# A nanobody against a DUF6771 family protein from Sphingomonas

The surface that this nanobody covered on its target, a DUF6771 family protein from Sphingomonas, was small and mostly helical. A proline, a cysteine and a tryptophan lay where a loop ran into a helix, and a neighbouring helical stretch presented an arginine, a leucine and a glutamate. All structures and binding changes described here were predicted by computation, and none was observed in an experiment.

Target sequence: MAKRVNPDPALIDHAKDAISQSPCWARVGLTCGNERLREEALTTLAGAVVDRLTNPPPAIDPRQLQLF

Starting nanobody: EVQLLESGGGLVQPGGSLRLSCAASGRSLSAYPRGWFRQAPGKGREFVATIFGGGRITYYGDSVKGRFTISRDNSKNTAYLQMNSLRAEDTAVYYCAALDYIDPDDPSNVEVDYWGQGTQVTVSS

Residues are numbered sequentially along each chain, not by an antibody scheme. At the start, all three binding loops touched the target. In CDR1, A31, Y32 and P33 covered target P23 and W25. In CDR2, F52 lay against target W25, L37 and E40, while G53, G54, R56 and I57 gathered around E40. In CDR3, D100 and Y101 met target C24 and W25, and P104 reached target C32 and L37. Each variant was made from the best design so far, called the template, and compared with it.

## 1. A31V + D100N

A31V + D100N scored below the starting design, which remained the template. Binder A31 had rested on target P23 and made a backbone hydrogen bond to W25, while binder D100 had paired its main chain with that of target C24 and W25. The edits added bulk at one site and removed a negative charge at the other. The variant could not be placed reliably, so its contacts offered no explanation.

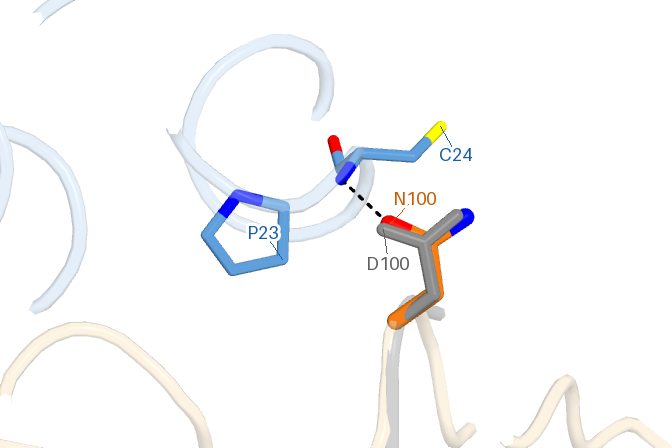
Binder edit D100N beside target P23 and C24, with the old side chain in gray, the new one in orange and target residues in blue. Dashes in these pictures mark polar contacts in a single prediction; the text counts only contacts that most of the models share.

## 2. G53P + D100N

G53P + D100N greatly improved predicted binding, and both edits entered the template. In CDR2, G53 had made a backbone hydrogen bond to target E40. Proline gave up that bond and laid its ring against target W25. N100 kept all the contacts of the aspartate. The proline was therefore the likelier source of the gain, perhaps by covering the tryptophan and stiffening the loop, although it was not tested alone.

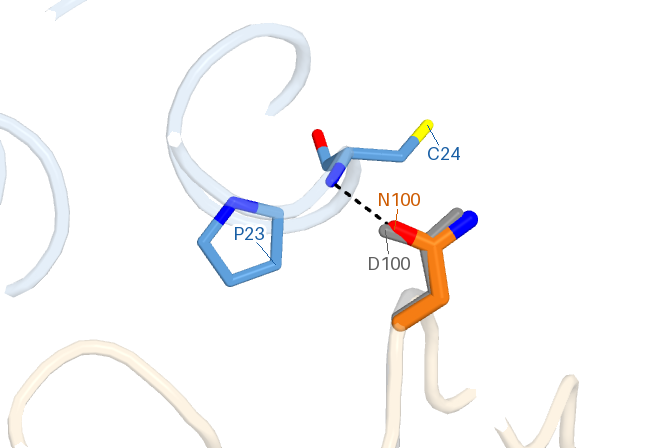
Binder edit D100N with target P23 and C24.

## 3. R27Q + N100D

With R27Q + N100D, predicted binding was essentially unchanged, and the template was kept. Binder R27 in CDR1 had only grazed target Q21, and glutamine found no lasting partner. The restored D100 made the same hydrogen bonds to target C24 and W25 as asparagine. Unless the edits offset each other, the choice between these similarly shaped residues mattered little, which again pointed to P53 as the cause of the earlier gain.

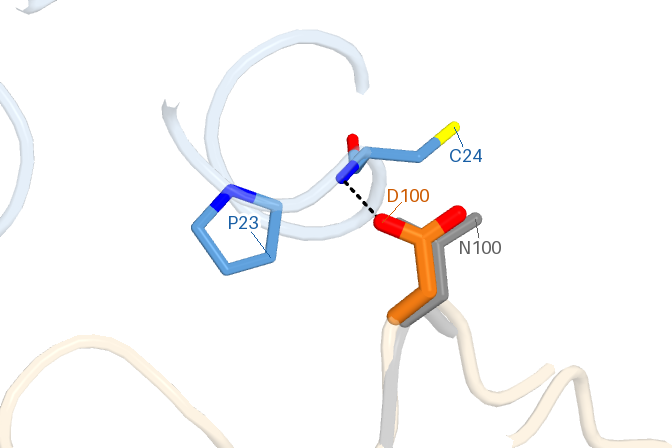
Binder edit N100D next to target P23 and C24.

## 4. Y32L

Y32L was inferior to the template by the score and was dropped. Leucine still touched target P23, as tyrosine had, but the adjacent binder residue A31 lost its own contact with that proline. Aromatic rings often sit well against proline, and this one may also have held CDR1 in position.

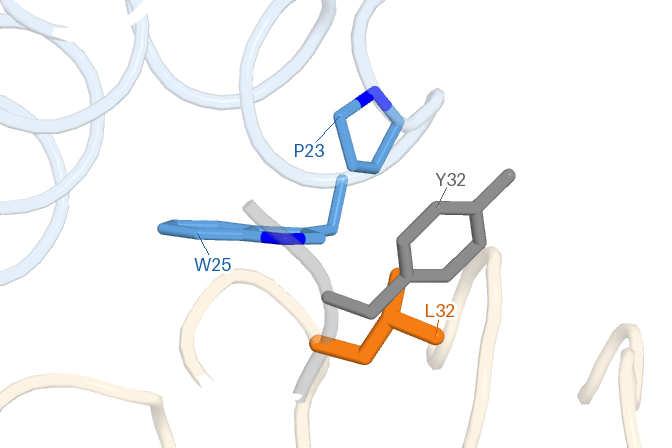
Binder edit Y32L near target P23 and W25.

## 5. P33F

P33F scored far below the template. The compact CDR1 proline had lain against target W25, and with phenylalanine no dependable binding arrangement emerged. Binder F52, P53 and Y101 already surrounded that tryptophan, so there was probably little room for another large ring. Losing proline's backbone restraint may also have contributed.

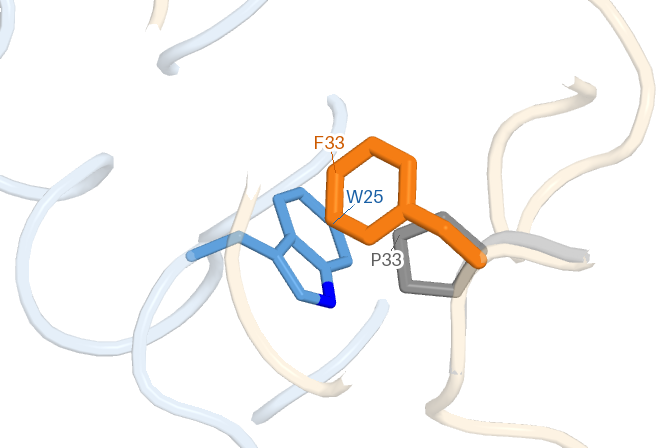
Binder edit P33F at target W25, with the variant laid onto the earlier design's pose.

## 6. R27Y + P53Y

R27Y + P53Y sharply reduced predicted binding, and neither edit was kept. Binder Y27 reached target R52 and P57, outside the original site. Binder Y53 gave up the proline's contact with target W25, lay along T43, T44 and G47, and made a backbone hydrogen bond to E40. Elsewhere, binder A31 lost its hold on target P23 and W25, and binder F52 parted from target L37. The tyrosines appeared to gain peripheral contacts at the expense of central ones, though their separate effects were unknown.

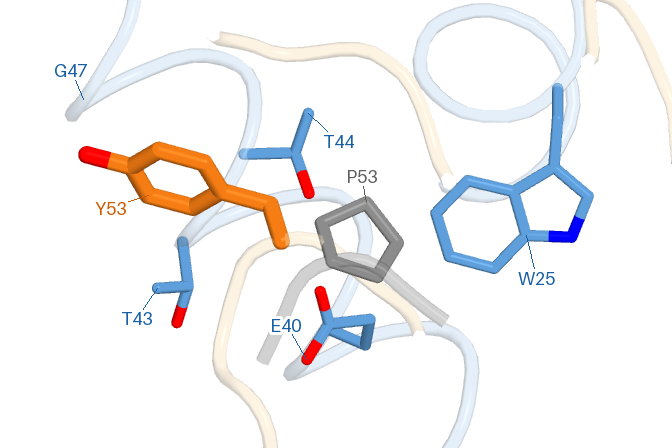
Binder edit P53Y among target W25, E40, T43, T44 and G47.

## 7. P53L + N100P

By the score, P53L + N100P was far inferior, and the template stood. Binder P53 had covered target W25, and N100 had paired with the backbone of target C24 and W25. The variant's position on the target was uncertain. Proline has no amide hydrogen and restricts the main chain, so it could have spoiled the pairing in CDR3, but the larger, more flexible leucine in CDR2 may also have been responsible.

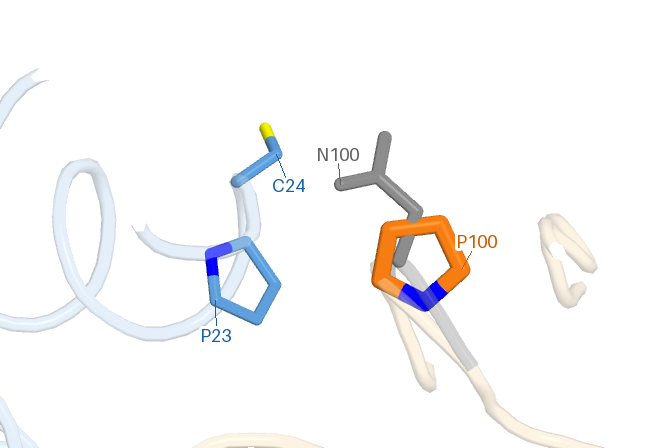
Binder edit N100P by target P23 and C24, with the variant superimposed on the earlier design's pose.

## 8. F52S

F52S greatly reduced predicted binding and was discarded. The CDR2 phenylalanine had spanned target W25, L37 and E40, linking the two parts of the site. With serine, no well-defined complex was predicted. A small polar side chain presumably could not replace the broad nonpolar face of the ring.

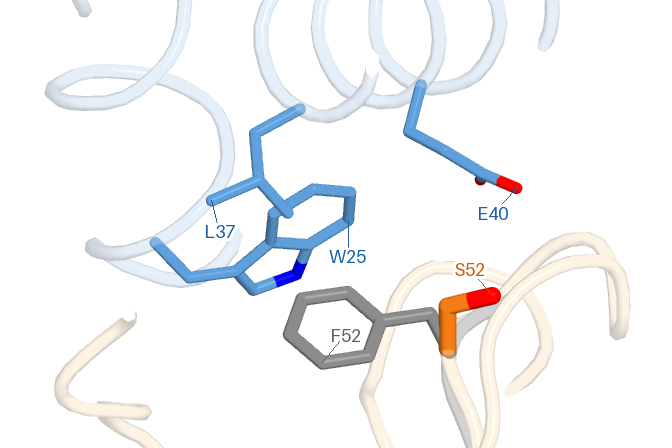
Binder edit F52S with target W25, L37 and E40, the variant being laid onto the earlier design's pose.

## 9. Y32L + P53A + Y101D

The variant carrying Y32L + P53A + Y101D scored far below the template. Binder Y32 had touched target P23, P53 had touched W25, and Y101 had touched C24 and W25. All three side chains became smaller, and no trustworthy placement was found. Y32L had already been unfavorable alone. Trimming the proline and bringing a carboxylate to a nonpolar patch plausibly added to the cost.

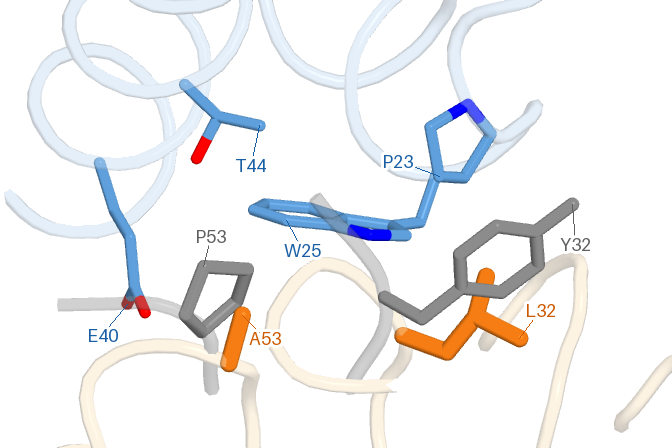
Binder edits P53A and Y32L with target P23, W25, E40 and T44.

## 10. A31V

A31V scored above the template and was carried forward. Valine preserved alanine's contact with target P23 and its backbone hydrogen bond to W25, and it also reached target T44. Its extra methyl groups probably filled a small space between the two parts of the site.

The new template differed from variant 1 only in having proline at binder position 53, yet variant 1 had scored below the start. The value of V31 thus seemed to depend on the adjoining CDR2.

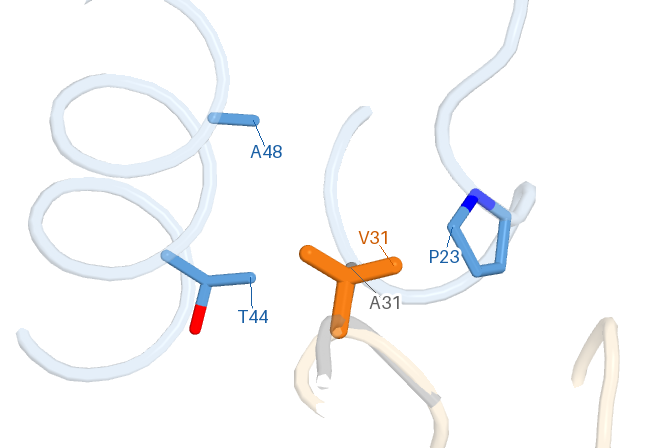
Binder edit A31V among target P23, T44 and A48.

## 11. R56V + I57L + N100R

Predicted binding was much reduced by R56V + I57L + N100R, so the template was retained. In CDR2, V56 lost the backbone hydrogen bond to target R36 and only brushed R36 and E40, whereas L57 kept the partners of isoleucine. In CDR3, R100 maintained the main-chain pairing but lost the additional hydrogen bond to the backbone of target C24, and it brought a positive charge close to target R27. Binder Y101 also lost a contact with target V28. Both the missing bonds and the repulsion were plausible causes.

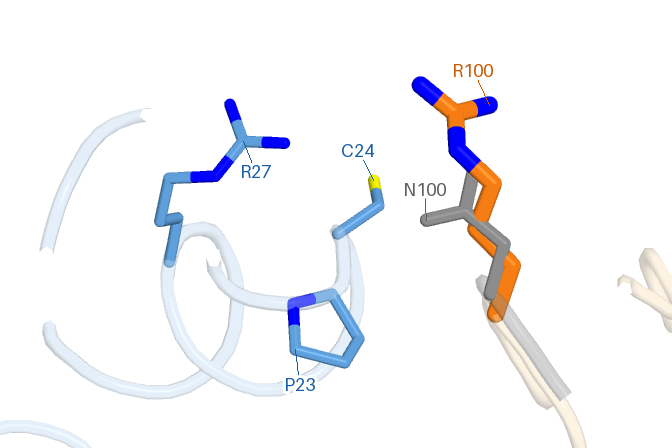
Binder edit N100R near target P23, C24 and R27.

## 12. I102V

I102V scored about level with the template and was not adopted. Either side chain at this CDR3 position made only glancing contact with target W25, so shortening it by one carbon apparently removed little from the interface.

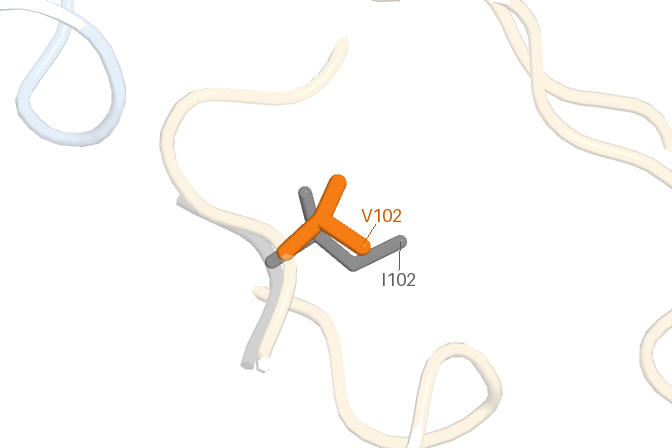
Binder edit I102V, with no target residue close enough to be drawn.

## 13. P53I + N100L + Y101F

P53I + N100L + Y101F proved far inferior by the score and was set aside. In the template, P53 had lain on target W25, N100 had hydrogen-bonded to C24 and W25, and Y101 had covered C24, W25 and V28. The variant settled into no reliable arrangement. Together the edits removed a rigid ring, a side-chain amide and a hydroxyl, suggesting that hydrophobicity could not substitute for shape and hydrogen bonding.

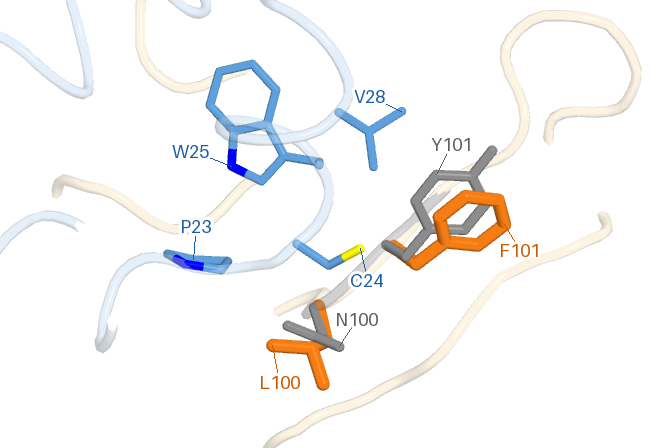
Binder edits N100L and Y101F with target P23, C24, W25 and V28, the variant being overlaid on the earlier design's pose.

## 14. S28T + G54T + I102V

S28T + G54T + I102V improved predicted binding, and all three edits passed into the template. In CDR2, T54 retained glycine's backbone hydrogen bond to target E40, added another hydrogen bond to that glutamate, and rested against E40 and T43. Binder P53 gained contacts with target E40 and T44, while Y101 lost its contact with target C24.

Threonine offers a hydroxyl to a carboxylate and a methyl group for packing, which made G54T the likeliest contributor, though it was not isolated. Binder position 28 had no stable contact before or after, and I102V alone had been neutral.

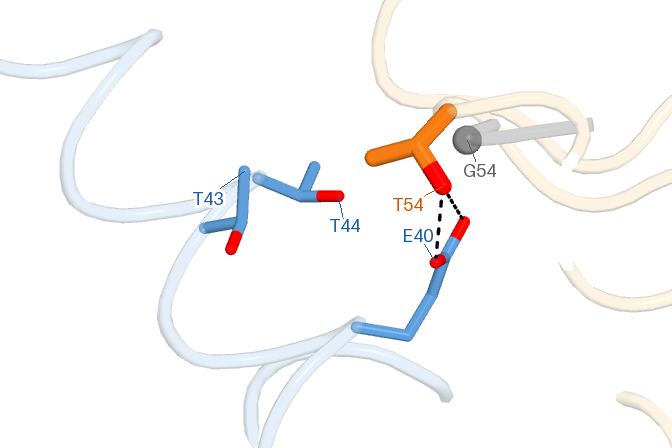
Binder edit G54T against target E40, T43 and T44.

## 15. N100M

N100M scored below the template, so asparagine stayed. Methionine kept the main-chain pairing with target C24 and W25 and added contact with P23, but it lost the extra hydrogen bond to the C24 backbone. This single edit suggested that a short polar side chain was worth more here than added nonpolar contact. Asparagine and aspartate are both well suited to bonding with exposed backbone at the start of a helix.

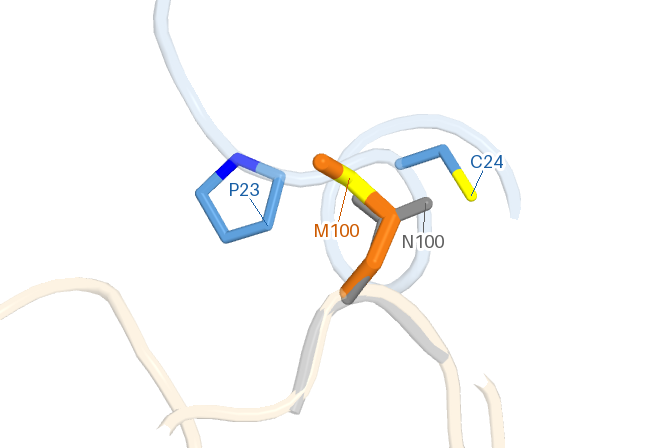
Binder edit N100M beside target P23 and C24.

## 16. F52L + V102H

With F52L + V102H, predicted binding was greatly reduced, and the template was kept. Binder L52 touched target E40 but no longer reached W25 or L37. H102, like valine, only skimmed target W25. Binder P53 also lost target E40, and Y101 lost W25. Taken with F52S, this pointed to loss of the aromatic ring, although a cost from histidine could not be excluded.

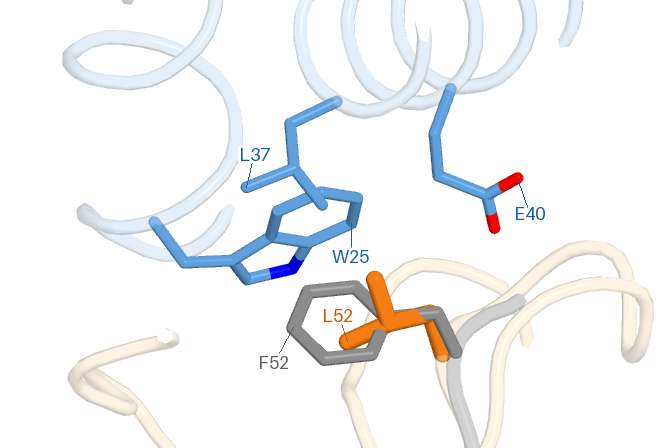
Binder edit F52L with target W25, L37 and E40.

## The resulting design and the target's preferences

Variant 14 was the best design overall and scored far above the start. It carried S28T + A31V + G53P + G54T + D100N + I102V, and its interface was predicted with confidence.

Final nanobody: EVQLLESGGGLVQPGGSLRLSCAASGRTLSVYPRGWFRQAPGKGREFVATIFPTGRITYYGDSVKGRFTISRDNSKNTAYLQMNSLRAEDTAVYYCAALNYVDPDDPSNVEVDYWGQGTQVTVSS

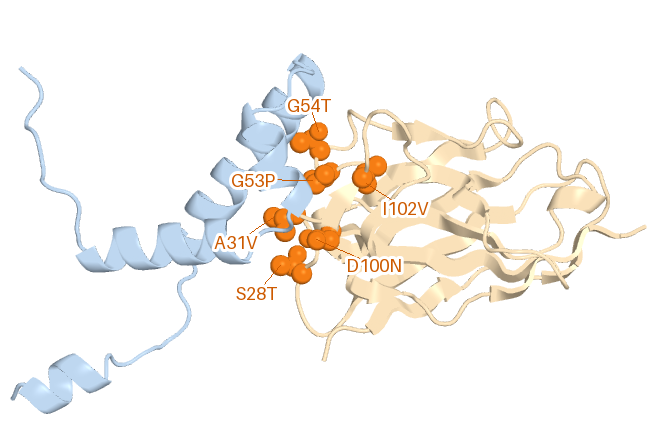
The whole final complex, with the target in pale blue, the binder in pale orange and side chains that differ from the start as orange spheres.

The predictions favored a close-fitting enclosure of target W25, built from compact prolines at binder positions 33 and 53 and aromatic rings at 52 and 101, although Y101 was only ever changed alongside other residues. Over target P23, they favored tyrosine at binder position 32 and, once P53 was present, valine at 31. They also favored short polar side chains at two sites: threonine at binder position 54, facing target E40, and asparagine or probably aspartate at 100, facing the backbone of target C24. Binder R56, I57 and P104 completed the cover over target R36 and L37, while conservative edits at 28 and 102 appeared to be tolerated.

The predictions argued against shrinking binder F52 or Y32, putting bulky side chains at 33 or 53, and replacing the short hydrogen-bonding residue at 100 with a nonpolar or positively charged one. New contacts at the rim did not compensate for losing those around target P23 and W25.